The target was a DUF2218 domain-containing protein from Burkholderia.

Target sequence: MTARPAMPGARPATFVSTAEVSVPQADRVLFKLCKHYAIKVPVVFDEHRATVDFPYGVCRMLRTDDVLQLRCEADSSEQLEQVQYVMDEHLGLMSRNRALVVAWERGA

Starting binder: NLIATIKLLMKIEREIRKKARRYSELSVELDKALKSGGSSFADINDILNEMDDAVDEIEMLIIMFRETIEEAQQ

Predicted complex (target, then binder):
Amino acid sequence: MTARPAMPGARPATFVSTAEVSVPQADRVLFKLCKHYAIKVPVVFDEHRATVDFPYGVCRMLRTDDVLQLRCEADSSEQLEQVQYVMDEHLGLMSRNRALVVAWERGA
Amino acid sequence: NLIATIKLLMKIEREIRKKARRYSELSVELDKALKSGGSSFADINDILNEMDDAVDEIEMLIIMFRETIEEAQQ
Repeated sequence: MTARPAMPGARPATFVSTAEVSVPQADRVLFKLCKHYAIKVPVVFDEHRATVDFPYGVCRMLRTDDVLQLRCEADSSEQLEQVQYVMDEHLGLMSRNRALVVAWERGA
Repeated sequence: NLIATIKLLMKIEREIRKKARRYSELSVELDKALKSGGSSFADINDILNEMDDAVDEIEMLIIMFRETIEEAQQ
């Protein structure tokens, strides 16, 4: 673990969680999620990665052929849980896997 | 504000309508494939997969619509 540099008058620490999810056709799932979210919020994405800028936090995604790596960031624990909740709900739908369980790991 | 919310709701509704139209088109394609002597199960399954996609997308759009209303009422 590396210490984050601190600046004078530093901003509050960012709350982070990550997950790695096995998702068949991850390219298709990533694309569907990005197109969906872009209706309402800013999204920057390419074929392999995306950043979704929710009002309450950020979700960053990186895919392989069959894995989605997720990193959620927010200014509070409650907002971080909101990002996680949204991703939990939508990943199940977009992957057509109602049994999908996302195992979030809180970061420091 | 209320005006921005209405504009967003209208945008979401247009997307719902687009997906519903696509679903209807796929239903017609499915009917044709079932009546055709040359359609394989793979071809039929591809149509079903696209229909499933349209349903999933409509469901997520309805969720987005409700969330937008709830946020506006906060």

All structures and binding outcomes here were predicted by computer, and none was measured.

## Asp52Trp and Asp53Gln

The Asp52Trp/Asp53Gln mutant was predicted to be a worse binder than the starting design, which remained the template (the best design so far). On the binder's second helix, Asp52 had rested against target Arg96, and Asp53 had formed salt bridges with target Arg28, Lys32 and Arg96. The mutant could not be placed reliably. Removing negative charge beside that basic patch probably hurt, though neither change was tested alone.

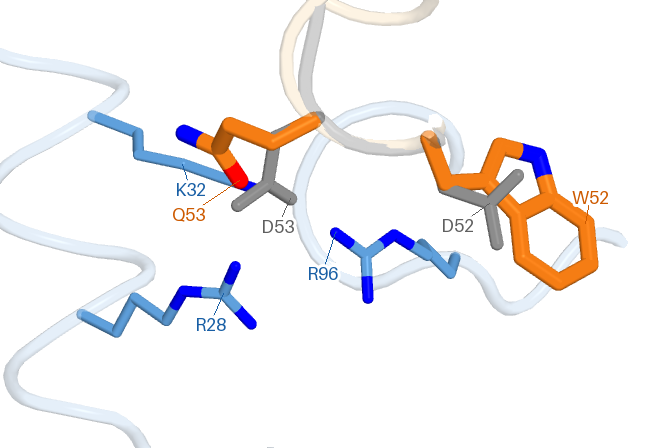
Asp53Gln and Asp52Trp laid onto the template's pose near target Arg28, Lys32 and Arg96, with old side chains gray, new ones orange and target residues blue. Each close-up shows one of several predicted models, with close polar atoms joined by dashes; a bond that most other predictions lack is treated as absent in the text.

## Glu71Met

With Glu71Met, the binder was expected to bind less well. Glu71, near the end of the second helix, had made a salt bridge with target Lys40. Neutral methionine cannot replace that pairing, a plausible cause, although the mutant's bound position was uncertain.

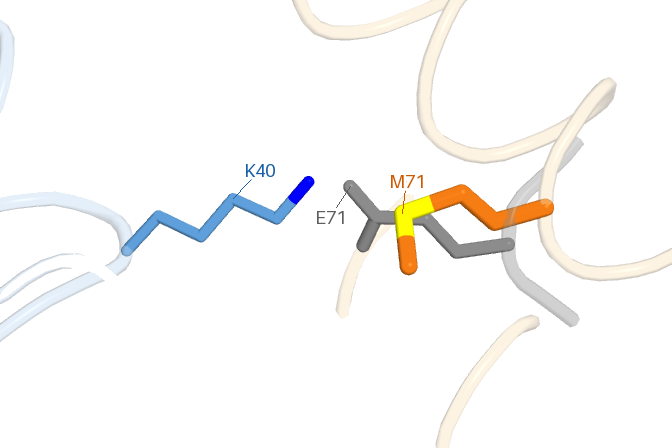
Glu71Met beside target Lys40.

## Ile12Trp and Glu71Gln

Ile12Trp with Glu71Gln gave a large loss in predicted affinity. Ile12, on the binder's first helix, had only grazed target Ile39, and glutamine removed the charge that had paired with target Lys40. No dependable complex emerged, so the bulky tryptophan, the missing charge or both could have been responsible.

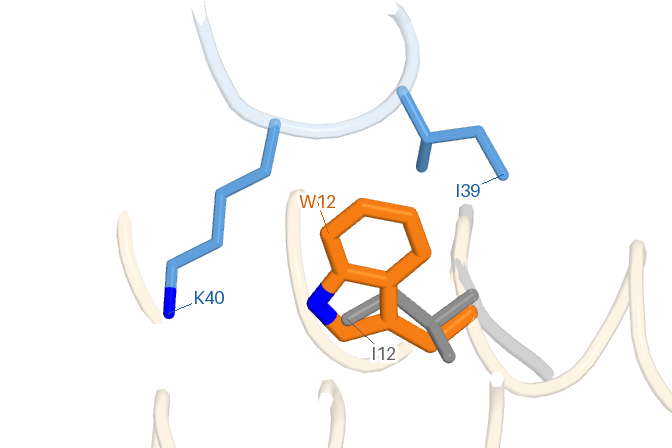
Ile12Trp laid onto the template's pose, with target Ile39 and Lys40.

## Glu71Pro

Incorporating Glu71Pro reduced modelled affinity and left the binding geometry unresolved. Proline tends to disrupt helices, but the simplest reading was that this mutant also lacked an acid to meet target Lys40.

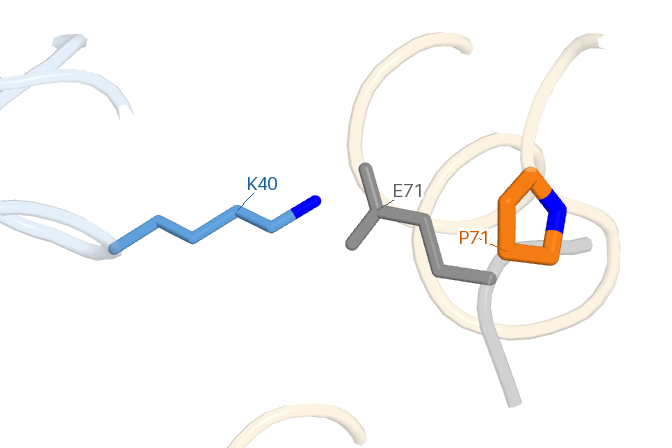
Glu71Pro superimposed on the template's pose near target Lys40.

## Asp53Glu and Met64Asp

With Asp53Glu and Met64Asp, binding was predicted to be poorer. The first change lengthened the acid facing the target's basic patch. The second put a short, charged group where methionine had packed against target His36, Ile39 and Lys40. Losing that packing seemed a likely cost, but there was no trustworthy pose to check it against.

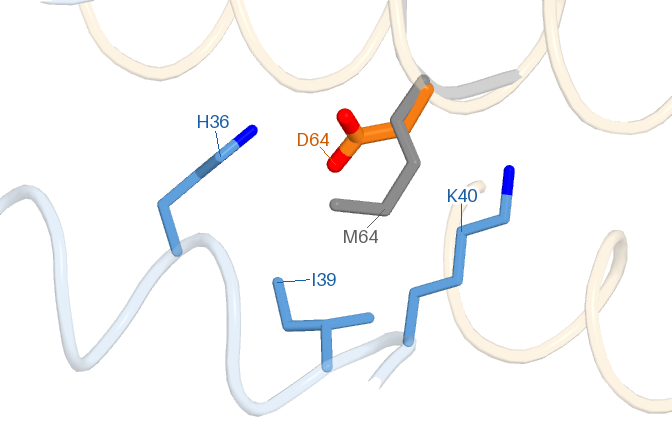
Met64Asp overlaid on the template's pose, with target His36, Ile39 and Lys40.

## Asp56Asn

The Asp56Asn mutant was a far better binder than the template in the prediction. Midway along the second helix, binder Asp56 had formed a salt bridge with target Arg96, whereas asparagine hydrogen-bonded to the backbone of target Leu93. An amide can donate a hydrogen bond where a carboxylate cannot, and a neutral group probably sat more comfortably beside the leucine. This mutant became the template.

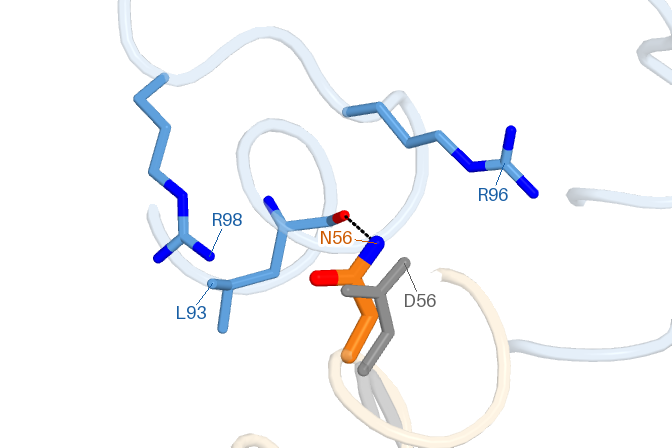
Asp56Asn with target Leu93, Arg96 and Arg98.

## Thr68Asp

Once Thr68Asp was made, the binder was computed to bind worse. Its Thr68 hydrogen bond to target Lys40 became a salt bridge, but binder Glu71 lost its own bridge to that lysine, suggesting that the acids competed. Binder Asp52 also stopped packing against target Arg96. New contacts from binder Asn56 and Glu57 to target Lys32 evidently did not compensate.

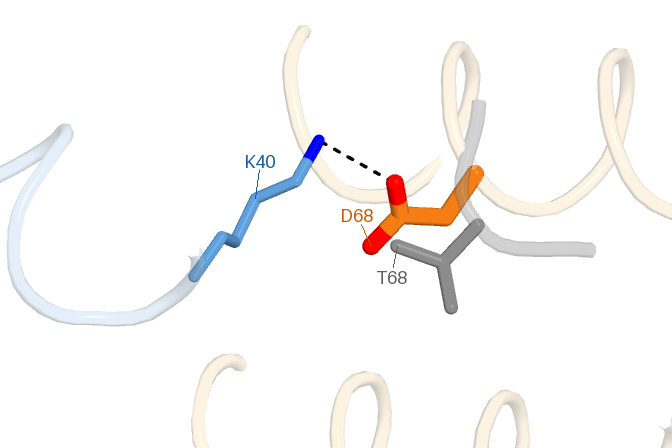
Thr68Asp next to target Lys40.

## Asn56Ile

Asn56Ile brought a gain in predicted affinity. Isoleucine gave up the backbone hydrogen bond and nestled against target Leu93, Met94 and Arg96. Nearby, binder Asp53 traded its salt bridge with target Lys32 for packing, and binder Asp52 lost its packing against target Arg96. The progression from aspartate through asparagine to isoleucine suggested a site that preferred an uncharged side chain, ideally a hydrophobic one. Ile56 was carried forward.

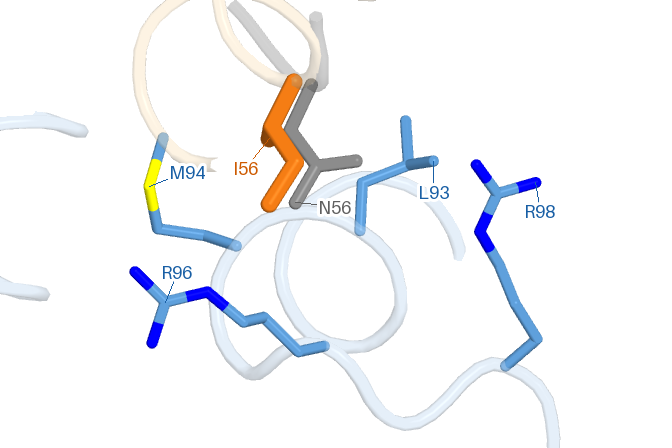
Asn56Ile among target Leu93, Met94, Arg96 and Arg98.

## Asp52Glu and Ile63Gln

Introducing Asp52Glu and Ile63Gln boosted computed affinity. In this template, binder Asp52 had a salt bridge with target Arg96. The longer glutamate kept it and added packing against that arginine, which binder Asn49 now leaned on too. Binder Ile63 had scarcely reached target Leu93, whereas glutamine hydrogen-bonded to target Glu89 and His90.

Either change could have supplied the gain, which came despite binder Ile56 losing contact with target Arg96. Both joined the template.

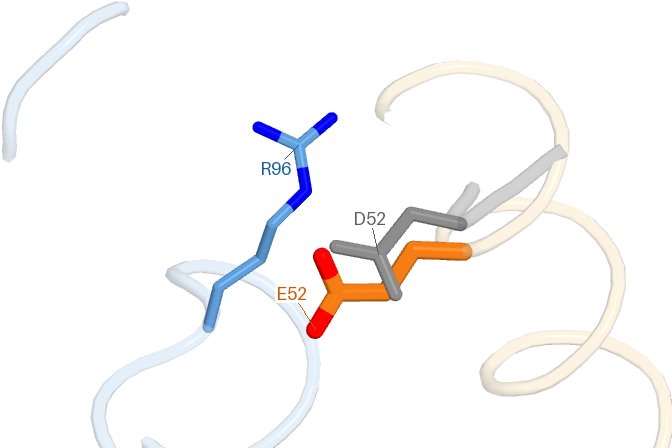
Asp52Glu alongside target Arg96.

## Leu61Met

With Leu61Met, predicted binding was comparable to the template's. Binder Leu61 had only brushed target His36 and Ile39, and the more flexible methionine packed against Ile39. That closer contact brought no clear benefit, so leucine stayed.

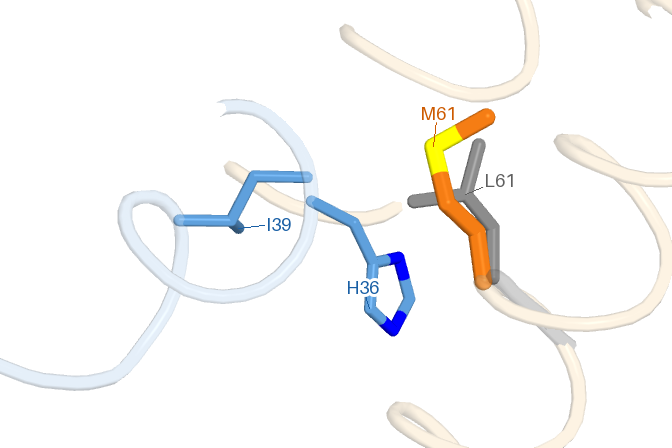
Leu61Met near target His36 and Ile39.

## Ile62Val and Met64Thr

The Ile62Val/Met64Thr mutant was modelled as a worse binder than the template. Binder position 62 made no consistent target contact with either side chain. Thr64 hydrogen-bonded to target His36 in place of methionine's packing across His36, Ile39 and Lys40. Binder Leu8 and Met60 also lost touch with target Ile39 and Leu93, respectively, pointing to reduced hydrophobic contact as the cause.

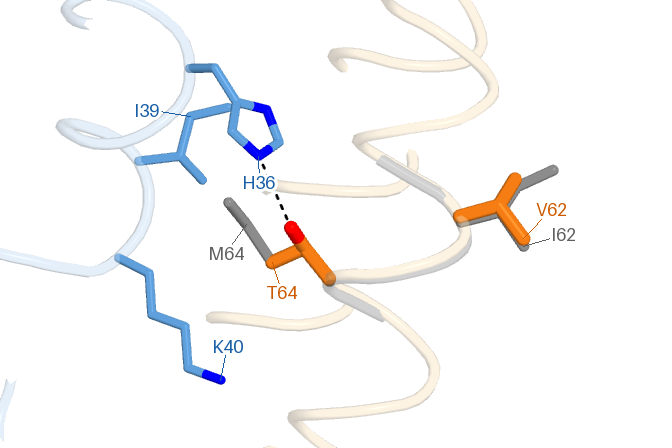
Met64Thr and Ile62Val, with target His36, Ile39 and Lys40.

## Met60Phe

With Met60Phe, the binder was predicted to bind far worse. Phenylalanine touched the same target residues as methionine: His36, His90, Leu93 and Met94. However, hydrogen bonds disappeared between binder Lys11 and the backbone of target Ile39, and between binder Gln63 and target His90. The rigid ring may have fitted this site only by shifting the rest of the binder.

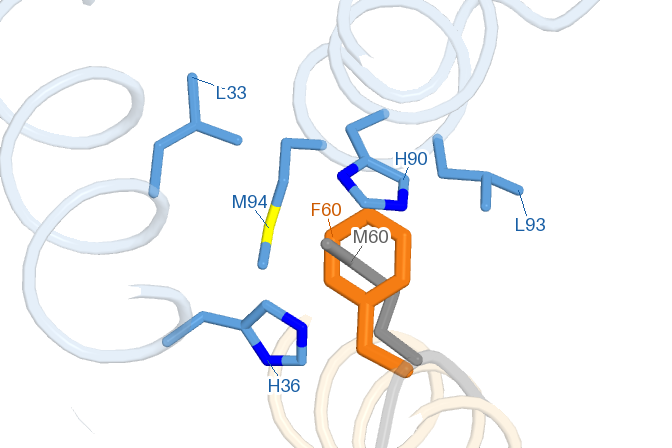
Met60Phe amid target Leu33, His36, His90, Leu93 and Met94.

## Glu52Arg and Glu57Asp

Glu52Arg with Glu57Asp showed a loss in computed affinity. Binder Arg52 still lay against target Arg96, but like charges replaced the salt bridge. Asp57 preserved the bridge that Glu57 had made with target Lys32. The binder also lost hydrogen bonds from Asn49 to target Arg96 and from Gln63 to target Glu89 and His90. Charge reversal was a reasonable suspect, though it was not isolated.

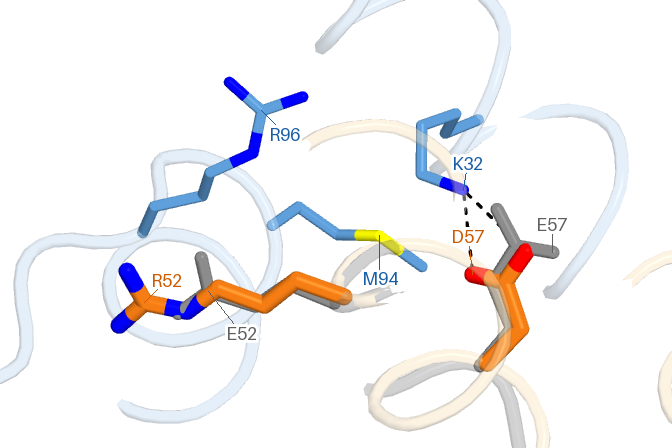
Glu57Asp and Glu52Arg with target Lys32, Met94 and Arg96.

## Asp46Glu and Met64Thr

Incorporating Asp46Glu and Met64Thr lowered predicted affinity. Neither acid at binder position 46 engaged the target consistently. Thr64 again exchanged broad packing for a hydrogen bond to target His36, and binder Met60 again lost contact with target Leu93, which suggested the same packing problem.

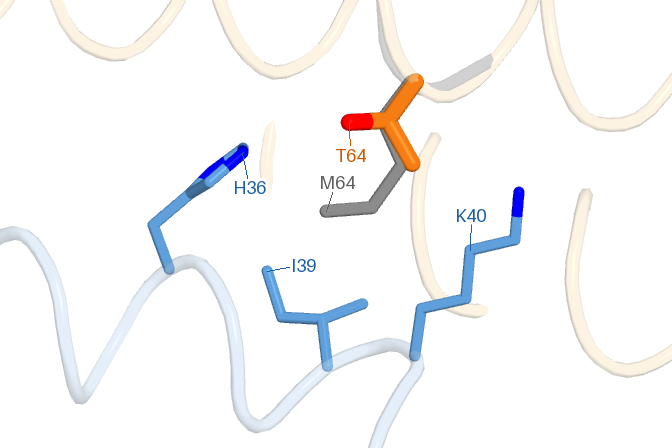
Met64Thr facing target His36, Ile39 and Lys40.

## Glu57Lys and Glu71Tyr

With Glu57Lys and Glu71Tyr, binding was expected to be much poorer. The binder's glutamates had paired with target Lys32 and Lys40, respectively, and the mutant had no reliable placement. Losing both acids, with possible repulsion between the new lysine and target Lys32, could account for the drop.

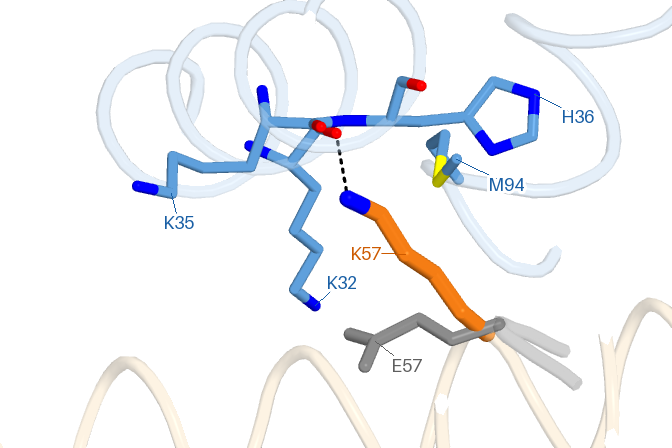
Glu57Lys near target Lys32, Lys35, His36 and Met94.

## Met64Thr

The single Met64Thr mutant was predicted to be a far worse binder than the template. A hydrogen bond to target His36 once more replaced methionine's packing, and binder Gln63 lost its hydrogen bond to target His90. Threonine alone was therefore enough to do harm, probably because it was too short and polar. The contacts did not explain why the double mutants containing it had suffered less.

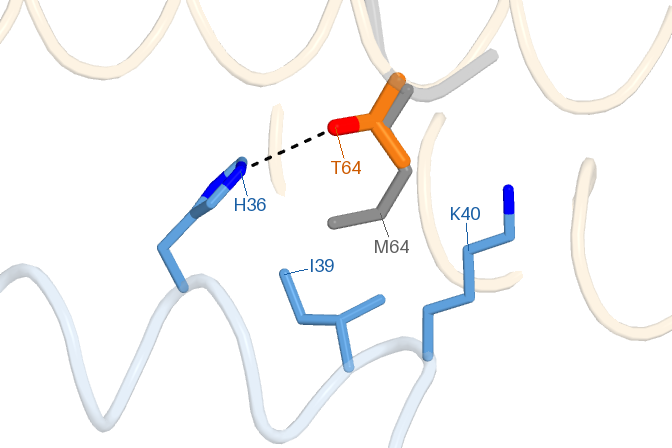
Met64Thr beside target His36, Ile39 and Lys40.

## Asn49Asp and Met64Asp

After Asn49Asp and Met64Asp, the binder was computed to bind much worse. Asp49 retained the backbone hydrogen bond and packing with target Arg96. Asp64 hydrogen-bonded to target His36 but lost methionine's packing, while binder Leu8 and Met60 came away from target Ile39 and Leu93, respectively. The resemblance to the threonine mutants implicated position 64, without excluding a contribution from position 49.

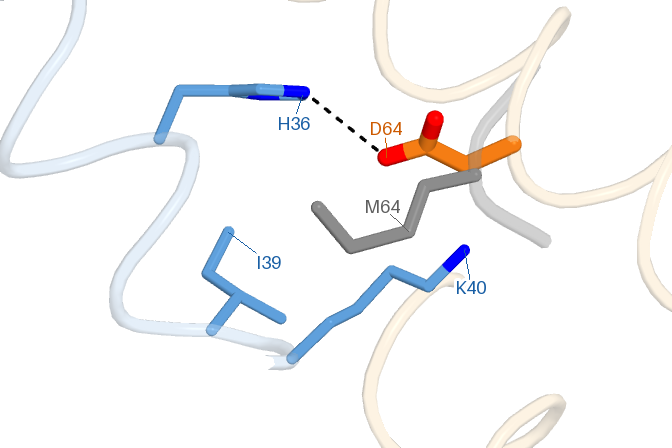
Met64Asp with target His36, Ile39 and Lys40.

## Glu57Leu

Glu57Leu produced a loss in modelled affinity. Leucine packed against target Met94 but gave up the salt bridge with target Lys32. Binder Asp53 switched from packing against that lysine to pairing with its charge, apparently without making up the difference. An acid seemed more useful at position 57 than added hydrophobic contact.

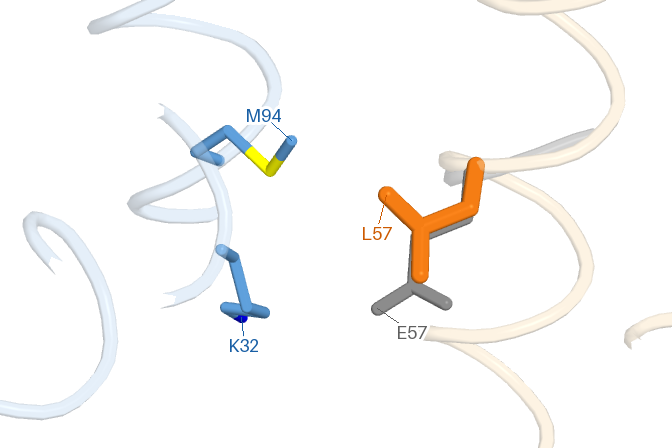
Glu57Leu near target Lys32 and Met94.

## The best design and what the target preferred

The best design carried Asp52Glu, Asp56Ile and Ile63Gln. It was predicted to bind far better than the start, with a confidently modelled interface.

Final binder: NLIATIKLLMKIEREIRKKARRYSELSVELDKALKSGGSSFADINDILNEMEDAVIEIEMLIQMFRETIEEAQQ

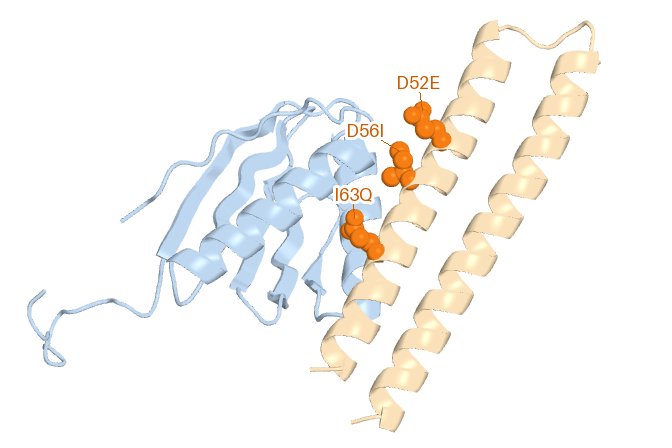
The whole final complex, with the target pale blue, the binder pale orange and side chains that differ from the start as orange spheres.

The predictions favored a hydrophobic center on the binder's second helix. Ile56 covered target Leu93 and Met94, flexible Met60 met those residues along with target His36 and His90, and Met64 lay across target His36, Ile39 and Lys40. From the first helix, binder Leu8, Lys11 and Glu15 added packing around target Ile39.

Around that center, they favored acids facing the target's basic residues: binder Glu52 with target Arg96, Asp53 with target Arg28 and Arg96, Glu57 with target Lys32, and Glu71 with target Lys40. Hydrogen bonds completed the interface, from binder Asn49 to target Arg96, Gln63 to target Glu89 and His90, and Thr68 to target Lys40.

On the binder, the predictions disfavored phenylalanine at 60, short polar residues at 64, and removal of the acids at 57 or 71. Negative charge was not welcome everywhere, however: aspartate at 56 or 68 formed a salt bridge and still fared worse than the neutral residues tried there.